# Designing a minibinder for a bacterial RNA 2',3'-cyclic phosphodiesterase

Target sequence: MRLFVALEIPSVVRENFAALVRDLRSVAPLVKWARSENFHITLKFIGEVKDAKLAGIVSALQLLCGVYVGVHNHPVNVCFRGLGFFPNEKHPRVFWAGIEASSNLRALASDIERATEKLGIQRKQRPFSPHLTLARFEHPRLPEKLRSAIQENAARDFGSLRTNQFHLIESKLKSSGAEYTTVESFPFAAAEA

Starting binder, 63 residues: MFEFFDSPEDREMFEGLKEMYEEEGLKGVADFVQDMYFEMDEDMTQEQLRKFMKKFKEEYDSQ

In silico complex, binder last:
Amino acid sequence: MRLFVALEIPSVVRENFAALVRDLRSVAPLVKWARSENFHITLKFIGEVKDAKLAGIVSALQLLCGVYVGVHNHPVNVCFRGLGFFPNEKHPRVFWAGIEASSNLRALASDIERATEKLGIQRKQRPFSPHLTLARFEHPRLPEKLRSAIQENAARDFGSLRTNQFHLIESKLKSSGAEYTTVESFPFAAAEA
Amino acid sequence: MFEFFDSPEDREMFEGLKEMYEEEGLKGVADFVQDMYFEMDEDMTQEQLRKFMKKFKEEYDSQ
């Protein structure tokens, strides 16, 4: 199974990014634009694991969230700010929207790393860099027209979200792109009215 | 599926990773490469990662 841990994107924010993608696709239709139903914020890329490991992963994440609920943890707030590239602007392979979030998101991501490390899943040392993926480039050369259009949208408001849960997601690679299935949902704070 | 530093496109990837290596070391590059290929809907085995990182270090040291 190919697994990752993520936050879901509410429909209003999803539509804001879908509109951006439509605008940019008109300039660069051959780019691998992310589908709006697949928009998410990754907390951890687990990777390929044997199906037998799934129950242990679910149990570890449930235990973590039980502790958080027991100490009355707060929801996470996320604002989307800026547009960027991995590895960098000069050699782009992934195009993303940047995130400013409450400090408890970074703490949550760190605790997920520790919880899954106990199961033999590699813990990443690289700083947590939350983002929302908008496109993937098979070749790291962007048309100047696309680069200019991205710059023109850098200050665009994509909204915000507040969430009290994260999800374990299976990614199945299809010819039409990745298909995501939520395996389990993990509340880490009480829902707010 | 994974081709390492054999084409002009691979050279541009190498140049993009050099800066990261200088700031975060080999572990930082390895972590990033694994996550980036997952993000690109590509699988990378531990053996493929090991080969990539060996080739990256060889290219870096040859500069």

All structures here, and all verdicts on whether a mutation helps, hurts or preserves binding, come from computation rather than measurement.

## The binder's first two helices and the loop after them

Is M13F/G28Y an upgrade over the starting binder? Yes, it is predicted to bind better, and it becomes the running best. In helix 1, M13 rests on target R93, while F13 also reaches P87. In helix 2, G28 only grazes target R126, while Y28 lies against both R126 and P127. Aromatic rings suit the flat faces of proline and arginine, which may outweigh the loss of the binder's G16 hydrogen bond and E24 salt bridge. Neither mutation can be credited alone.

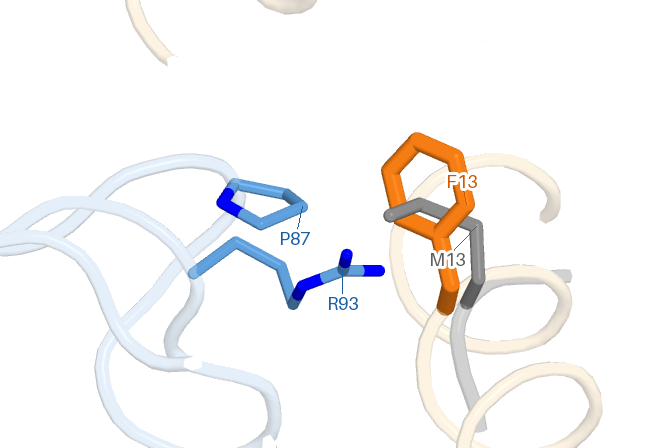
M13F beside target P87 and R93, with the old side chain gray, the new one orange and target residues blue. Dashes in these pictures mark polar contacts in a single prediction; a bond that most other predictions lack is treated as absent in the text.

Will the target be bound less tightly after E9M/F38E/E39D? Yes, less tightly, by prediction, so the running best stands. M9 touches more of the target around H139, but helix 2 pays a price. Binder F38 nestles among target R2, L3, F4, F45 and G47; E38 gives up most of that packing, though it pairs with K124. The shorter D39 keeps its hydrogen bonds but leaves target F45 and V94. Lost hydrophobic contact is a plausible cause.

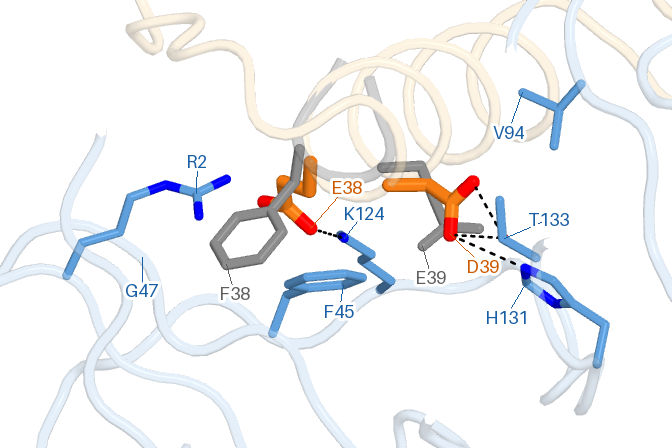
E39D and F38E near target R2, F45, V94, K124, H131 and T133.

Should F2L/D31S/E39K be avoided? Yes, predicted binding drops sharply, with no reliable placement on the target. Binder F2 has no lasting contact to lose, but D31 hydrogen-bonds to the backbone of target Q125 and R126, and E39 to H131 and T133. Lysine cannot accept hydrogen bonds as glutamate does and would bring positive charge near target R136, which may explain the result.

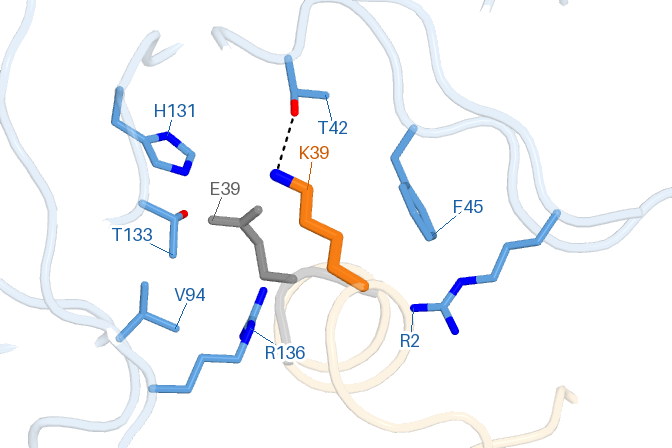
E39K near target F45, V94, H131, T133 and R136.

How does D41G/D43P rate for affinity: positive, negative or null? Strongly negative, the prediction suggests, and the binder's position becomes uncertain. In the loop after helix 2, D41 forms a salt bridge with target R136, and D43 with R2. This candidate removes both charges, and proline also restricts the backbone. Either effect could matter.

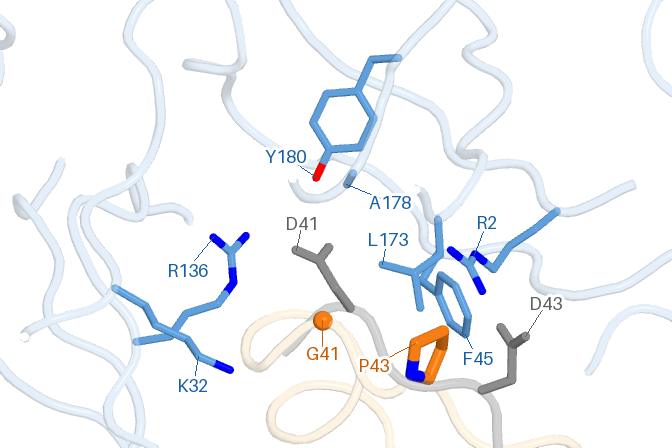
D41G and D43P near target R2, R136 and L173.

Does F13Y/E19S/D43F improve on the running best? No, it is a large predicted downgrade, with no dependable binding arrangement. It adds a hydroxyl to the ring facing target P87 and R93, shortens the side chain that hydrogen-bonds to N88, and removes the acid paired with R2. Losing D43 is a suspect shared with the previous candidate, but is not tested alone.

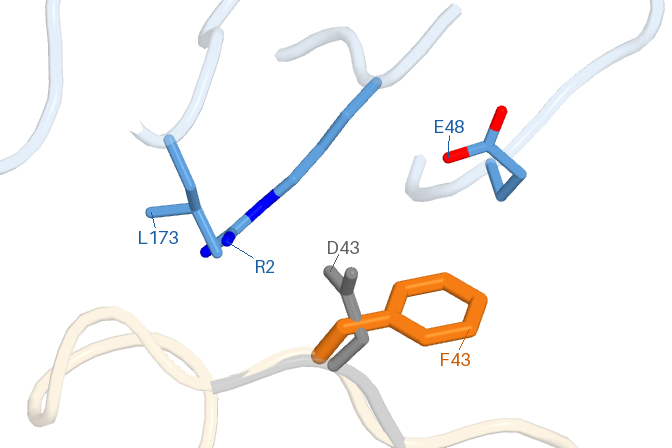
D43F near target R2, E48 and L173.

## Helix 1 and the target's H91 and P140 loops

Does E9Y/E12D loosen the hold on the target? No, tighter binding is predicted, and this becomes the running best. Binder E9 simply rests against target H139 and P140. Y9 also covers R93 and E138, and hydrogen-bonds to R93 and the backbone of F137. D12 keeps the hydrogen bonds to target H91 and now packs against it too. Tyrosine's combination of a broad ring and a polar tip seems well suited here, though the two mutations share the credit.

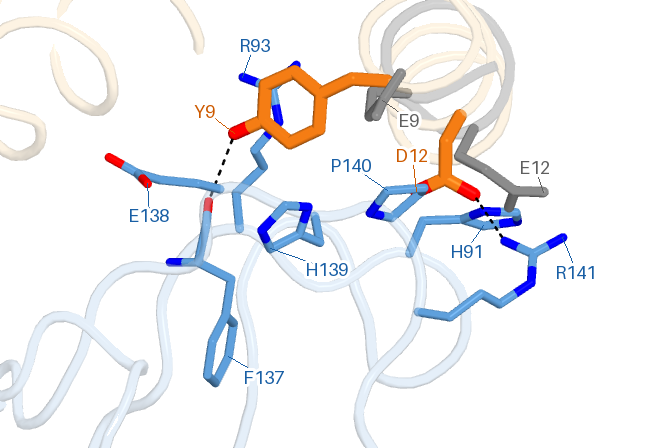
E9Y and E12D near target H91, R93, F137, E138, H139 and P140.

Is Y9H/D12E/E15A one to avoid? Yes, modelled binding falls a long way. The smaller H9 still hydrogen-bonds to target R93 but loses E138 and the F137 backbone. E12 trades packing on target H91 for a salt bridge with R141, and A15 still touches H91. Reduced coverage at position 9 may contribute, but these modest changes do not fully explain so large a drop.

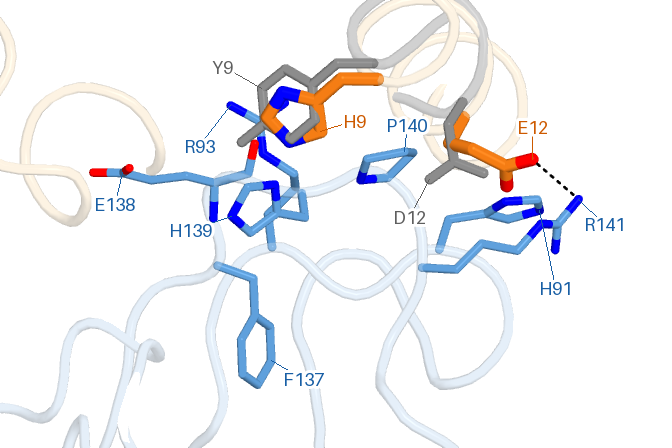
Y9H and D12E near target H91, R93, F137, E138 and R141.

## Helix 2 and the adjoining loop

Is K27A/Y28N positive, negative or null for affinity? Null, most likely, by prediction, so the running best stays. A27 nearly loses touch with target Q125, and N28 keeps R126 but not P127. Target R126 meanwhile swaps its salt bridge from binder D35 to E24. This edge of the interface appears tolerant of smaller side chains.

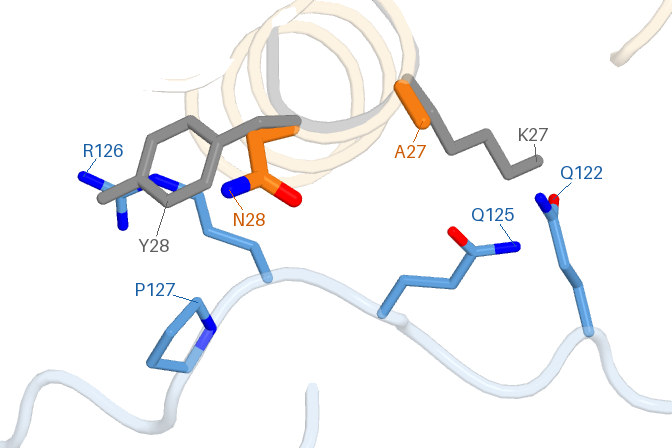
Y28N and K27A near target Q125, R126 and P127.

Would E19N/D41I be an upgrade? No, it is a steep computed downgrade, and the binder finds no convincing position. Binder E19 hydrogen-bonds to target N88, while D41 lies against L173. Isoleucine might seem a good partner for leucine, but it is branched and uncharged in a neighborhood of arginines. Without a trustworthy structure, the blame cannot be assigned to either mutation.

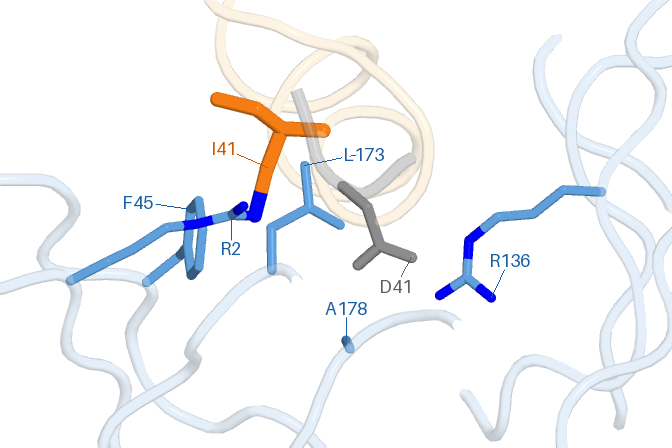
D41I near target R2, R136 and L173.

Is the target held less tightly after F2K/M36Y/E42K? No, more tightly, according to the prediction, and all three mutations enter the running best. M36 only packs against target R93; Y36 hydrogen-bonds to it and extends to V94. E42 merely brushes target R2, whereas K42 hydrogen-bonds to it through the backbone, and binder M20 now meets target P87. K2 makes no lasting contact. Another aromatic ring beside R93 is an attractive explanation, though it is not isolated.

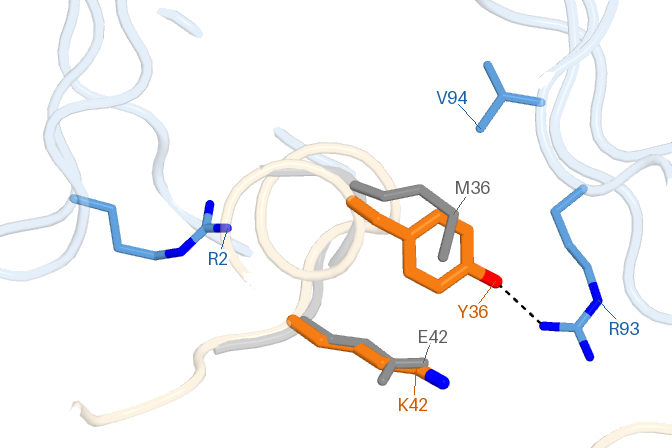
M36Y and E42K near target R2, R93 and V94.

Is it best to avoid E39D/K54E? Yes, predicted binding drops. D39 retains the hydrogen bonds to target H131 and T133 and gains a salt bridge with R136, but no longer packs against V94 or H131. Position 54, in helix 3, stays clear of the target. Glutamate's extra carbon may help fill this site, although an indirect effect of K54E remains possible.

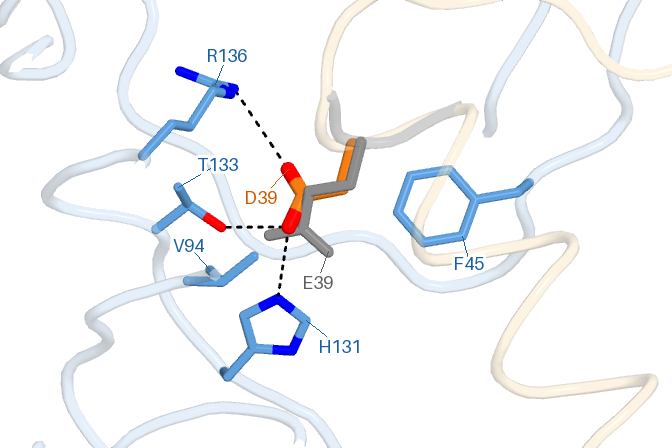
E39D near target F45, V94, H131, T133 and R136.

Where does E39D/D41G fall for affinity: positive, negative or null? Probably null, as modelled, and it is not adopted. D39 again pairs with target R136, this time without hydrogen bonds to H131 and T133, and G41 hardly reaches R2 or L173. The contacts do not explain why these losses are tolerated. The result does show that D41G need not be ruinous, which casts more suspicion on D43P in the earlier pair.

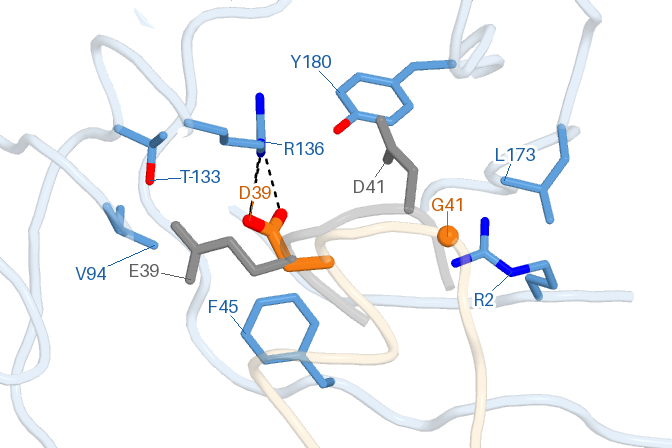
E39D and D41G near target R2, F45, T133, R136 and L173.

## Across both contacting helices

Is P8E/Y9W an upgrade over the running best? No, it is a predicted sideways move and is left behind. Binder P8 only skims target P140, and E8 has no stable contact. W9 loses tyrosine's side-chain hydrogen bonding but spreads over target R93 and the stretch from F137 to P140. Broader packing may compensate, suggesting that a large ring matters more than the hydroxyl itself.

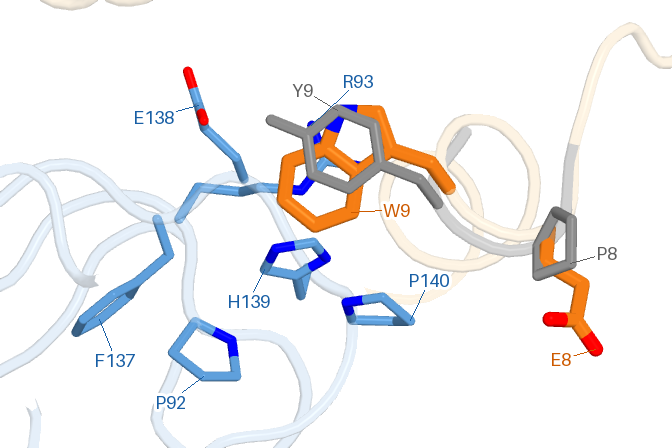
Y9W and P8E near target R93, F137, E138, H139 and P140.

Will Y28F/E39Y weaken the grip on the target? Yes, the computed binding is much weaker. F28 preserves the contacts with target R126 and P127. Y39 packs among target F45, F86, V94 and H131, but loses the hydrogen bonds to H131, T133 and R136, along with the negative charge. Position 39 is the likelier culprit: this site seems to need an acid more than added bulk.

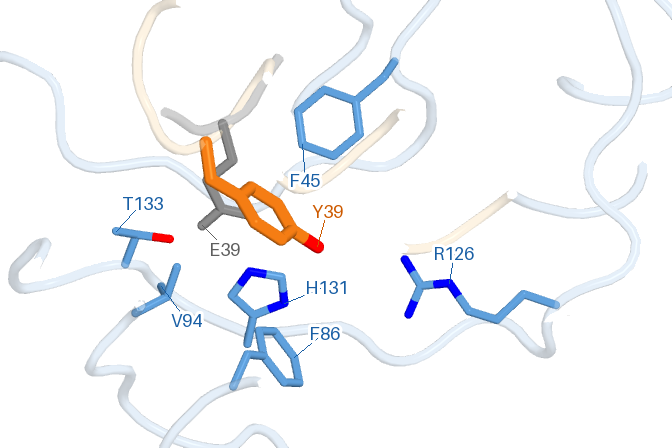
E39Y near target F45, F86, V94, H131 and T133.

Should a designer steer clear of A30S/E39D/K51E? Yes, binding is expected to decline. Positions 30 and 51 have no sustained target contact before or after. D39 bridges to target R136 and keeps its hydrogen bond to T133, but loses V94 and H131. Aspartate again looks like an imperfect substitute, though the neutral E39D/D41G shows that its effect depends on context.

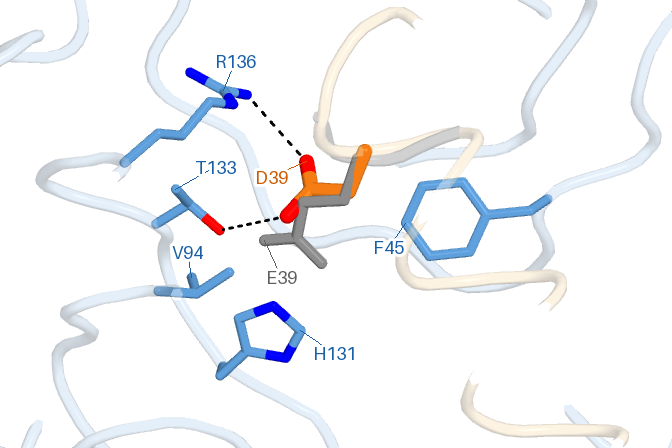
E39D near target F45, V94, H131, T133 and R136.

Does D12E/Y28H count as positive, negative or null for affinity? Null is the prediction, and the running best is unchanged. E12 still hydrogen-bonds to target H91 and touches P140, while H28 keeps R126 but lets go of P127. Both positions appear flexible in what they accept. The earlier drop with Y9H/D12E/E15A therefore more probably involves position 9 or 15.

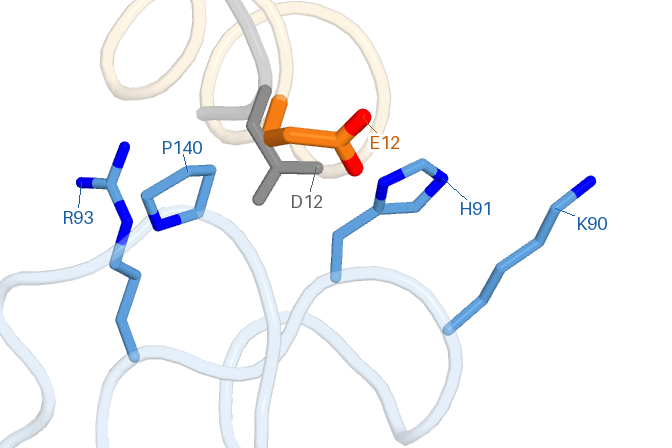
D12E near target K90, H91, R93 and P140.

Is D12Q/D41E a step up? No, it is a predicted step down. Q12 keeps a backbone hydrogen bond to target H91 and adds one to P140, but loses its side-chain hold on H91. E41 leaves target L173 to form salt bridges with K32 and R136, while binder E39 loses packing on F45 and H131. The new charge pairs may come at the expense of the neighboring fit.

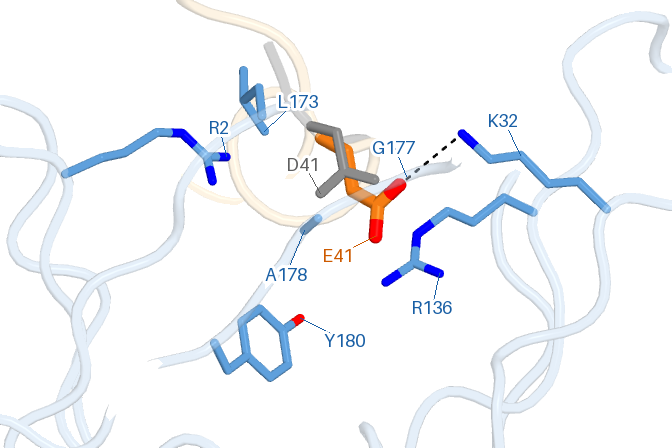
D12Q's companion mutation, D41E, near target K32, R136, L173 and A178.

Will the target be bound less tightly after Y9E/Y28S? Yes, less tightly, the modelling indicates. E9 hydrogen-bonds to target H139 but gives up tyrosine's packing on R93 and E138 and its bond to the F137 backbone. S28 keeps target R126 and loses P127. Since asparagine and histidine were tolerated at 28, losing the ring at 9 is the more probable cause.

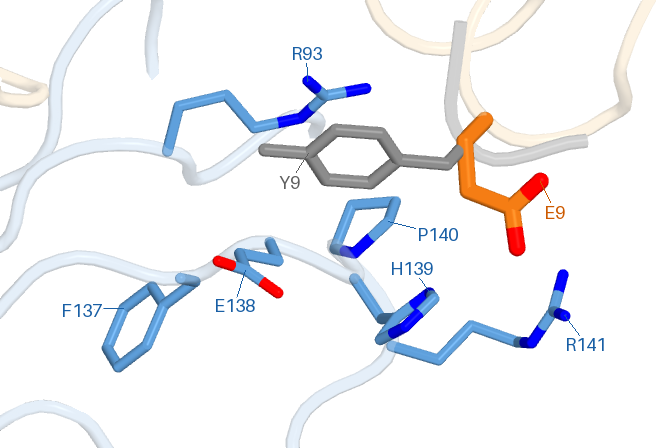
Y9E near target R93, F137, E138, H139 and P140.

## The whole interface

The best design overall carries F2K/E9Y/E12D/M13F/G28Y/M36Y/E42K. It is predicted to bind far better than the starting binder, and its interface is modelled with confidence.

Final sequence: MKEFFDSPYDRDFFEGLKEMYEEEGLKYVADFVQDYYFEMDKDMTQEQLRKFMKKFKEEYDSQ

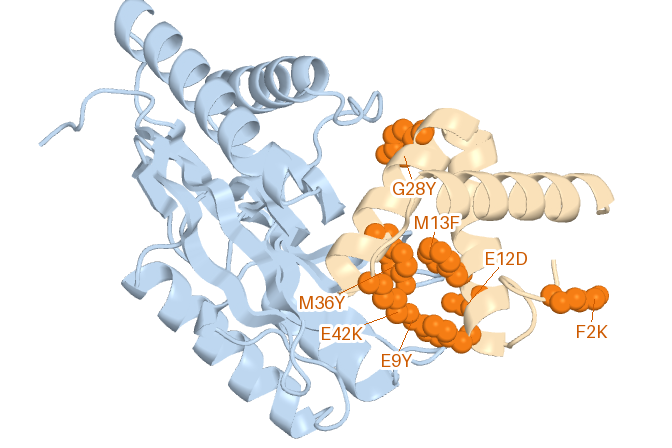
The final complex, with the target pale blue, the binder pale orange and side chains that differ from the start as orange spheres.

The predictions favor a binder that surrounds target R93 with aromatic side chains: tyrosine or tryptophan at 9, phenylalanine at 13 and tyrosine at 36. They also favor keeping F38 against the target's strands around F4 and F45, and glutamate at 39, where it combines packing with hydrogen bonds to H131 and T133. Binder D31, D35 and D43 meet the target's basic surface around K124, R126 and R2, and E19 reaches N88 and K90. Position 12 accepts either acid beside target H91, and position 28 tolerates smaller side chains against R126.

The predictions disfavor lysine or tyrosine at 39, and usually aspartate too. They also argue against shrinking the ring at 9, putting a charge at 38, replacing E19 or D43, and placing isoleucine or glutamate at 41. Each warning comes from combined mutations, so none is certain alone. Across these candidates, a new salt bridge is no guarantee of better predicted binding; the gains come when aromatic packing is added and the central acids stay in place.